Tuning a helical minibinder against a VanZ-like protein

The target was a VanZ-like domain-containing protein from Paludisphaera. The site was a long, mostly helical surface, largely hydrophobic, with a charged and polar stretch toward the target's C-terminus.

Target sequence: MKASAGWMSLLAAMTWCGLIFGTSSTVVMPHAFFAWIASHVLTDPESMQGFRVFWGLSWFAIVKGWHAAEYAILFLFTRAMLDRFTSLRPRRSILFALAFCVLFAMSDEYHQTFVPGRGGTWTDVAIDCLGAGLAALVCYVRQKRLAQSADAHAVSRWV

The starting binder had 84 residues in two helices: GEREREREEREREERERDKKFVRLVFSVLFTAARKYFRKLRSIVRKYFGPKHPRFARLLLAFVDAQEAFVNSFLTALYLEAMAD

Co-folded model of the target and the binder:
């Protein structure tokens, strides 16, 4: 059970890294979509300009929200892998998983500088780190509660 | 005895401090999300309400779906962090 769960967590972490890297290599330019909207739905220029504003703002949230979620998930997979393959204390496991996410975010931004039409920014690294950081906060709070509960049960058993 | 009571009080204080910090972080996140979706709805109503009411309704449904996803995600994480 634990051995197979360990290998599955490693596979999940590696697959997720590949997915993040792969999707960061693509440029989404919905030109055909905008042309269709301009031709069939929003034929007046003012309304079409409003759609560009809406799309730009909505797309920012979708893309940046997805990036944050990707790194929250990467943190969870990395931590699961570390917990299965190492004897690290829970706090160190969280720290090392977070450090990996930060380094991966930085390397992914560096890679993006080689993709035409994309540019890396410190803002993107910060958003990714916030995603991983949120997951780390939840895990940290839960780990402290679980440790306290385990100690209470151990003391009760001996009394 | 006395050492166990003192330890339990220290642990209780730590849990309350942690809960206060989590509450602060998630309050900021929920507030930011609320402001963002209010702005999206404002844009939809401004540009599409008079001339394109059916298109506006479609976009508002899309915004509603985005907000539902974000709120559900943040709520799930919040409840996980606050669970005893």
């Amino acid at each position: 059970m634990k051995a197979s769960a360990g290998w599955m967590s490693l596979l999940a972490a590696m697959t997720w890294c590949g997915l993040i890297f792969g999707t960061s290599s693509t440029v989404v330019m919905p030109h055909a979509f905008f042309a269709w909207i301009a031709s069939h739905v929003l034929t007046d220029p003012e309304s079409m300009q409003g759609f560009r504003v809406f799309w730009g703002l909505s797309w920012f949230a979708i893309v940046k929200g997805w990036h944050a979620a990707e790194y929250a998930i990467l943190f969870l997979f990395t931590r699961a892998m570390l917990d299965r393959f190492t004897s690290l204390r829970p706090r160190r496991s969280i720290l090392f998983a977070l450090a990996f996410c930060v380094l991966f975010a930085m390397s992914d931004e560096y890679h993006q500088t080689f993709v035409p039409g994309r540019g890396g920014t410190w803002t993107d690294v910060a958003i990714d780190c916030l995603g991983a950081g949120l997951a780390a906060l939840v895990c940290y709070v839960r780990q402290k509660r679980l440790a306290q509960s385990a100690d209470a049960h151990a003391v009760s058993r001996w009394v | 005895g006395e050492r166990e009571r003192e330890r339990e009080e220290r642990e209780r204080e730590e849990r309350e401090r942690d809960k206060k910090f989590v509450r602060l972080v998630f309050s900021v996140l929920f507030t930011a999300a609320r402001k963002y979706f209010r702005k999206l709805r404002s844009i939809v109503r401004k540009y599409f309400g008079p001339k394109h009411p059916r298109f506006a309704r479609l976009l508002l449904a899309f915004v509603d779906a985005q907000e539902a996803f974000v709120n559900s995600f943040l709520t799930a994480l919040y409840l996980e962090a606050m669970a005893d």

All structures and outcomes here came from computation, and none from a binding measurement. Mutations always refer to the binder, and each mutant was compared with the parent, meaning the best design up to that point.

1. V22I/Y36F/A83S. Val22 grazed target Leu137 and Val141, Tyr36 lay against target Leu57 and Ala61 and hydrogen-bonded to the Leu57 backbone, and Ala83 had a backbone hydrogen bond with target Arg145. The mutations were expected to make little difference. Ile22 packed more closely and Ser83 added bonds to target Arg142, while Phe36 kept its packing without the hydrogen bond, so small gains and losses may have cancelled.

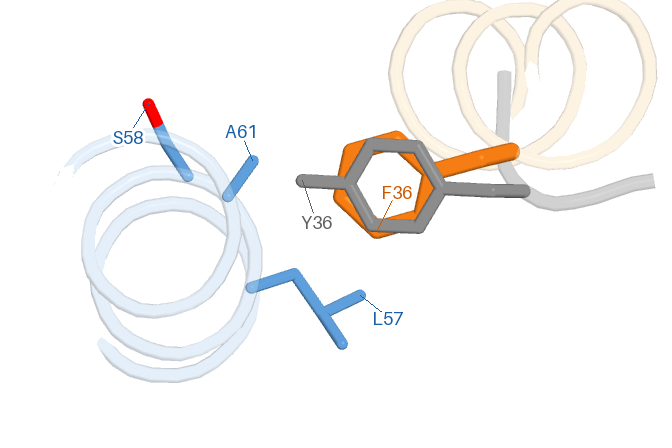
Y36F beside target Leu57, Ser58 and Ala61, with the old side chain gray, the new one orange and target residues blue. These views use one predicted model apiece and draw its polar contacts as dashes; the description keeps to bonds found in a majority of the models.

2. F21W/H52T/A81K. Phe21 rested on target Leu137, His52 touched target Leu42 and hydrogen-bonded to Asp44 and Ser47, and Ala81 met target Val138 and Arg145. This set was expected to hurt badly. No reliable binding pose emerged, leaving no contacts to inspect. Threonine may have been too short to replace histidine, or lysine unwelcome near the target's arginines.

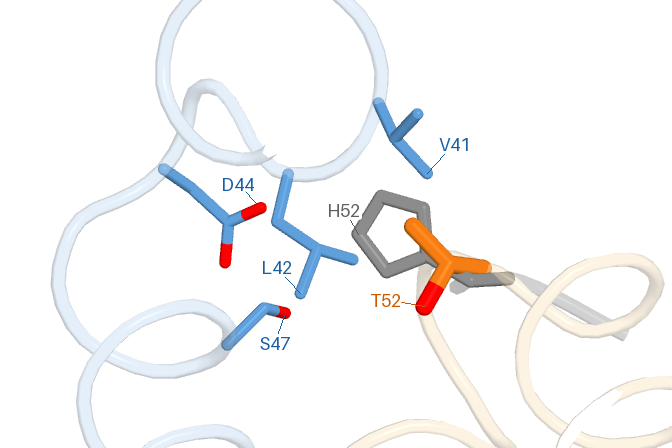
H52T laid onto the parent's pose, with target Val41, Leu42, Asp44 and Ser47.

3. E11Y/K51Y/L77Y. Glu11 touched target Gln148, Lys51 formed a salt bridge with target Asp44, and Leu77 sat against target Leu134 and Val138. The predicted effect was neutral. Tyr11 added target Asp151, Tyr77 shifted to target Ala72, and Tyr51 made no lasting contact, suggesting that the salt bridge was dispensable or compensated for.

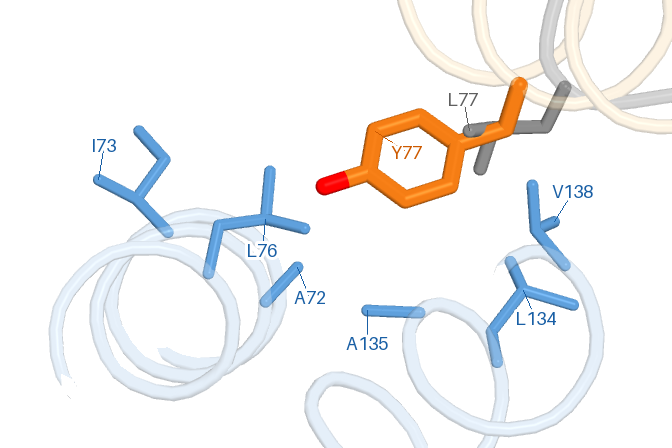
L77Y among target Ala72, Leu134, Val138 and their neighbors.

4. L40N/I43M/A81L. Leu40 nestled against target Phe54, Leu57 and Ser58, Ile43 against target Val53 and Phe54, and Ala81 against target Val138. The combination was expected to hurt considerably. Asn40 retained only Leu57, Met43 exchanged Phe54 for Leu57, and Leu81 moved to target Leu137 and Val141. Binder Phe62 also left Phe54. Uncovering that ring and adding bulk at position 81 were both plausible causes.

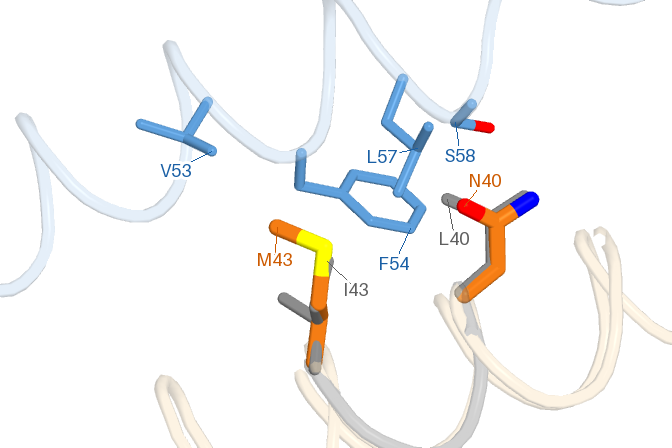
L40N and I43M near target Val53, Phe54, Leu57 and Ser58, with the parent laid onto the mutant's pose.

5. E11V/F48I/V70H. Glu11 touched target Gln148, Phe48 spanned target Leu42, Ser47, Gly50 and Phe51, and Val70 had no regular partner. These mutations were expected to help, and the mutant became the parent. Val11 kept Gln148, Ile48 kept only Phe51, and His70 remained unengaged. Binder Tyr47, His52 and Phe73 gained contacts with target Ser47, Val41 and Ala69, respectively. Perhaps a smaller residue at 48 let its neighbors settle, though no mutation was tested alone.

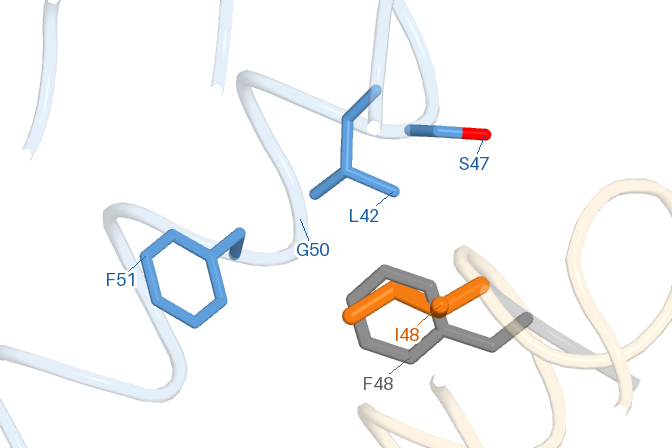
F48I with target Leu42, Ser47, Gly50 and Phe51.

6. E14N/F26Q/D84N. Glu14 made a salt bridge with target Lys144, Phe26 leaned on target Leu134, and Asp84 brushed target Arg145. The changes were expected to hurt. Asn14 lost the bridge, Gln26 lost Leu134, and Asn84 stayed peripheral. Binder Val25 and Leu77 also lost hydrophobic contacts, so thinner coverage of the target's leucines may have been the cost.

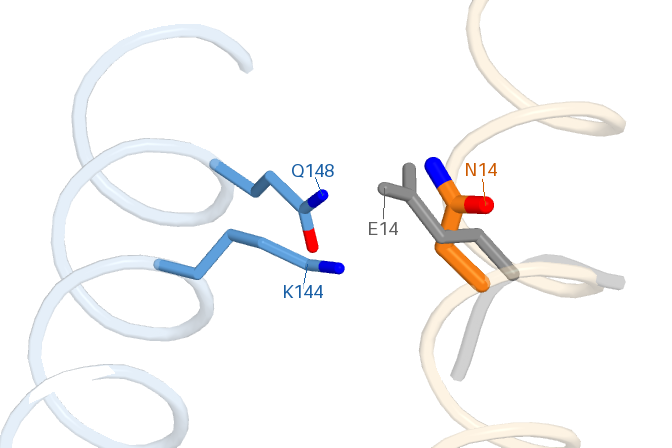
E14N beside target Lys144 and Gln148.

7. F73Y/E80D/A81R. Phe73 touched target Ala69, Glu80 and Ala81 both lay against target Val138, and Glu80 paired with target Arg142. This trio was expected to hurt severely. Tyr73 kept its contact, Asp80 had only a backbone hydrogen bond with Arg142, and Arg81 brought a positive charge close to that same arginine. Repulsion and crowding at 81 seemed the likeliest explanation.

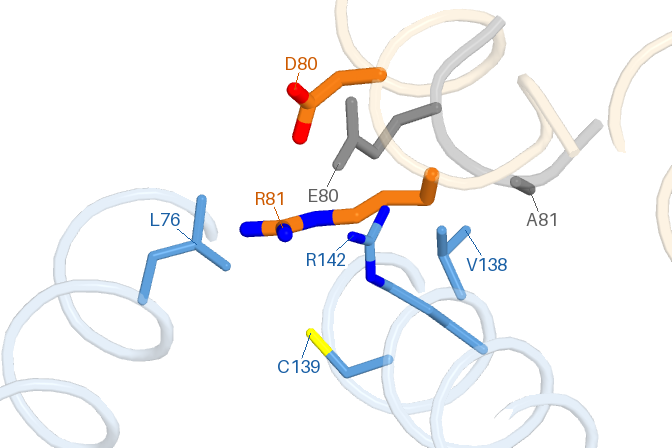
E80D and A81R near target Val138 and Arg142, with the parent laid onto the mutant's pose.

8. V63T/F69A/E80A. Val63 packed against target Phe54, Phe69 had no consistent contact, and Glu80 engaged target Val138 and Arg142. The set was expected to help and was carried forward into the new parent. Thr63 only skimmed Phe54, and Ala80 traded the salt bridge for a backbone hydrogen bond. Binder Phe37 and His70 now reached target Ala61, while Gln66 gained a bond to the backbone of target Ser58. The benefit may have been indirect, through better seating of the middle of the interface.

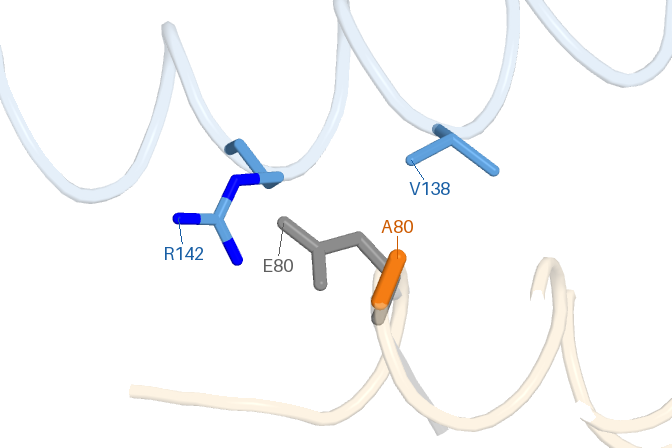
E80A with target Val138 and Arg142.

9. L24A/L40Q/R57A. Of the three old residues, only Leu40 consistently touched the target, at Phe54, Leu57 and Ser58. Predicted binding stayed about level. Gln40 preserved all three contacts, probably because glutamine has reach that the shorter asparagine lacks.

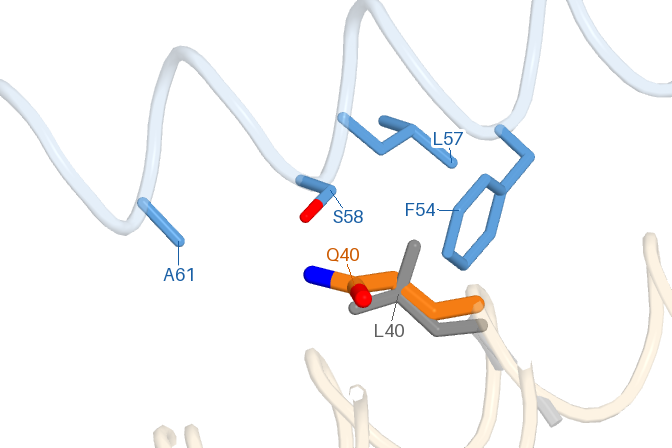
L40Q among target Phe54, Leu57, Ser58 and Ala61.

10. K19E/F21L/R57A. Phe21 rested on target Leu137, while binder Lys19 and Arg57 had no stable partners. The mutations were expected neither to help nor to hurt. Glu19 formed a salt bridge with target Arg145, but binder Glu14 lost its bridge to target Lys144, and Leu21 scarcely reached Leu137. One ion pair may simply have replaced another.

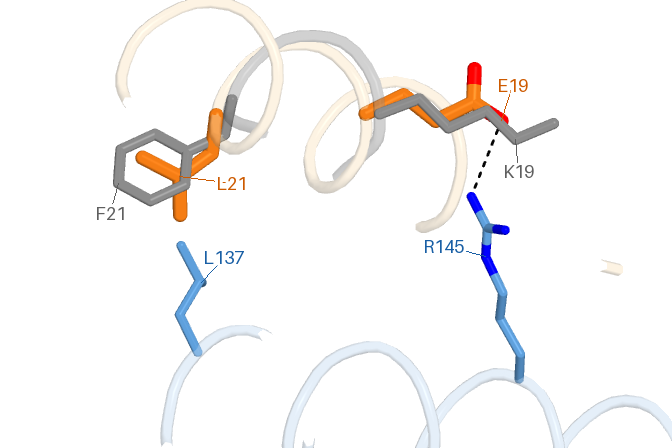
K19E and F21L with target Leu137 and Arg145.

11. R15M/Y36R/L40F. Arg15 hydrogen-bonded to target Gln148, while Tyr36 and Leu40 together covered target Phe54, Leu57, Ser58 and Ala61. These replacements were expected to hurt. Met15 moved to target Arg145 and Phe40 kept leucine's contacts, but Arg36 left Leu57 and hardly touched Ala61. Binder Phe37 and His70 lost Ala61 too. A flexible, charged side chain was probably a poor substitute for the ring on this nonpolar patch.

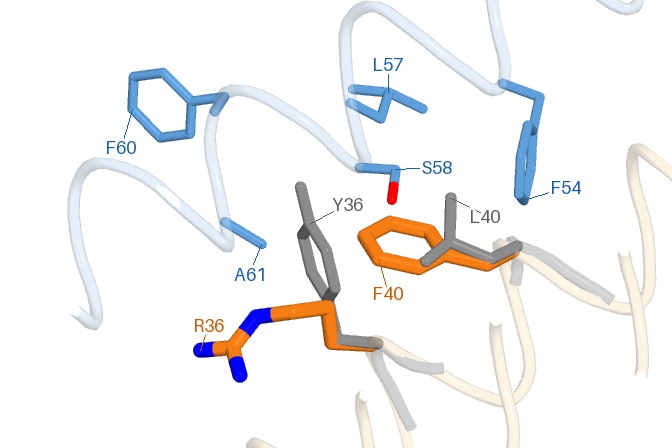
Y36R and L40F against target Phe54, Leu57, Ser58, Phe60 and Ala61.

12. F26L/Q66Y/H70D. Phe26 contacted target Leu134, Gln66 bonded to target Ser58 and touched Ile62, and His70 bonded to the backbone of target Ala61. Together the mutations were expected to hurt. Leu26 and Asp70 disengaged, while Tyr66 swapped Ser58 for Ala61. Binder Phe37, Leu40 and Phe73 each lost a contact, so tyrosine's bulk may have disturbed the fit, compounding the loss at 26.

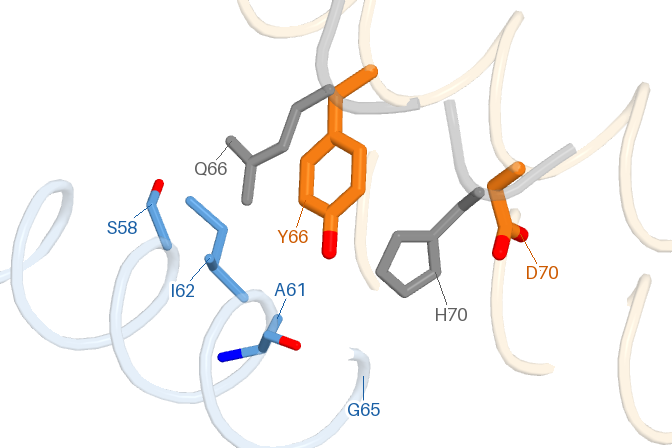
Q66Y and H70D beside target Ser58, Ala61, Ile62 and Gly65.

13. R7Y/Y47H/K51E. Arg7 had no persistent contact, Tyr47 touched target Gly50 and shared a backbone hydrogen bond with target Ser47, and Lys51 grazed target Asp44 and Ser47. No appreciable change was expected. His47 reproduced tyrosine's contacts, Glu51 stayed marginal, and Tyr7 reached target Asp151. These outlying positions appeared tolerant.

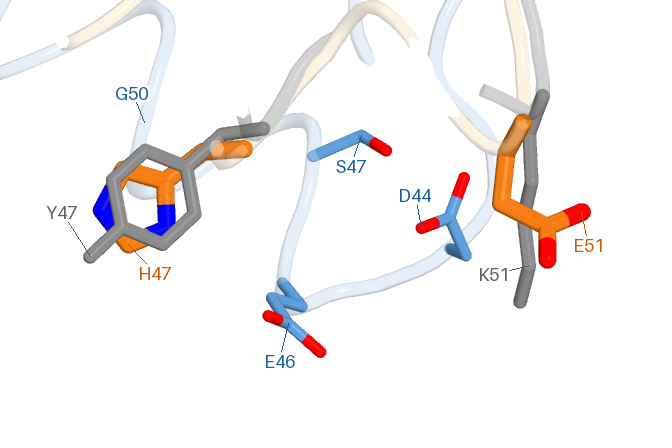
Y47H and K51E near target Asp44, Glu46, Ser47 and Gly50.

14. L40S/Q66P/H70F. Leu40 covered target Phe54, Leu57 and Ser58, Gln66 engaged target Ser58 and Ile62, and His70 bonded to target Ala61. The set was expected to hurt a great deal. Ser40 kept Phe54 and hydrogen-bonded to Ser58 but lost Leu57, while Pro66 and Phe70 held no contacts. Distant binder Ala80 and Ala81 lost contacts as well, consistent with proline distorting the second helix.

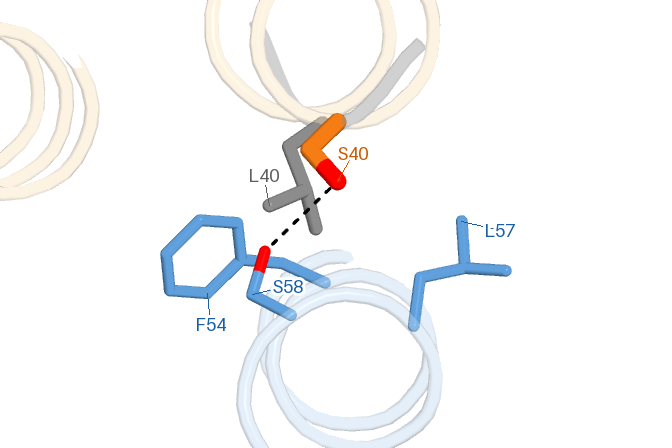
L40S with target Phe54, Leu57 and Ser58.

15. F21L/L40Q/H70F. Phe21 lay on target Leu137, Leu40 on the patch around target Phe54, and His70 bonded to target Ala61. The prediction was essentially unchanged. Leu21 loosened, Gln40 again kept its contacts, and Phe70 packed against target Ala61 and Gly65, perhaps making up for the hydrogen bond. This pointed to proline or serine as the previous mutant's problem.

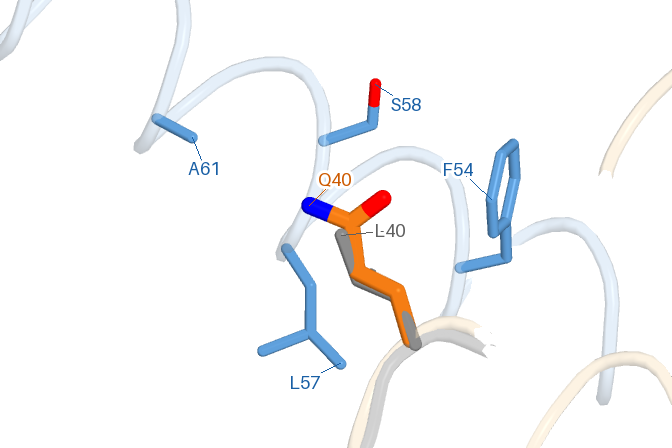
L40Q beside target Phe54, Leu57, Ser58 and Ala61.

16. E4R/Y47F/Q66L. Glu4 brushed target Val155 and Val159, Tyr47 met target Ser47 and Gly50, and Gln66 bonded to target Ser58 and touched Ile62. The expected effect was negligible. Arg4 had no partner, Phe47 kept its contacts and added target Glu46, and Leu66 packed against Ser58 and Ile62. Fit apparently mattered more than hydrogen bonding at 66.

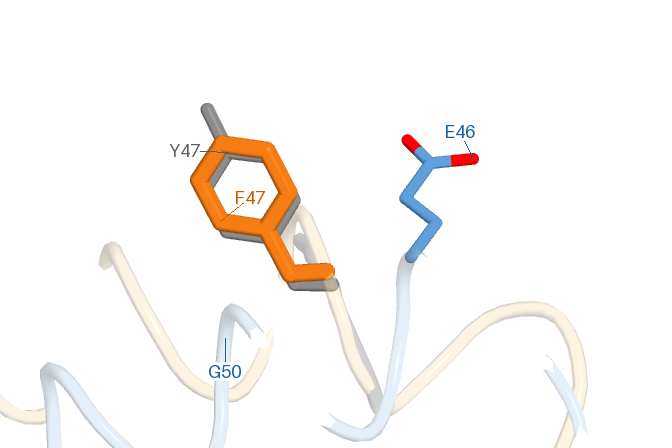
Y47F with target Glu46 and Gly50.

The best design was mutant 8, carrying E11V/F48I/V63T/F69A/V70H/E80A, and its predicted binding was far better than that of the starting binder.

Final sequence: GEREREREERVREERERDKKFVRLVFSVLFTAARKYFRKLRSIVRKYIGPKHPRFARLLLAFTDAQEAAHNSFLTALYLAAMAD

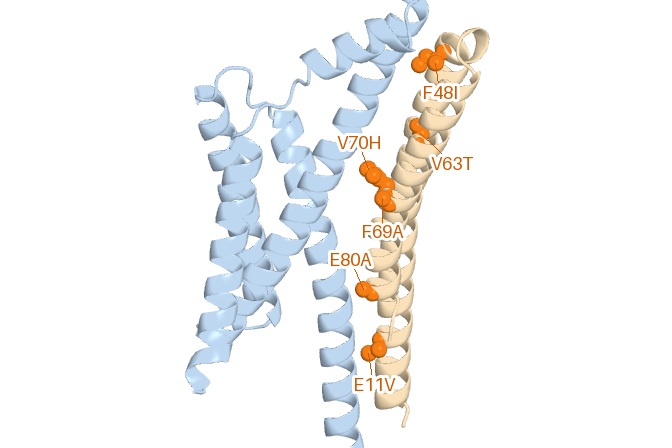
The final complex, with the target pale blue, the binder pale orange and side chains that differ from the start as orange spheres.

Overall, the predictions favored broad hydrophobic coverage, although mutations came in threes and preferences at single positions remain inferences. Binder Leu40, Ile43, Val44, Ile48, Phe55 and Leu59 covered the patch around target Phe51 and Phe54, with His52 hydrogen-bonding beside it. Binder Tyr36 and Phe37 covered target Leu57 and Ala61, while Phe26, Leu29, Leu77 and Ala81 covered target Leu134 and Val138.

The favored side chains were aromatic at binder positions 26 and 36, and leucine or glutamine at 40 and 66. Histidine or phenylalanine suited 70, and alanine suited 80 and 81. Smaller residues at 48 and 69 also came with the gains, whereas individual salt bridges seemed expendable. The predictions argued against bulk or positive charge at 81, short polar residues at 40, arginine at 36, and proline or tyrosine at 66.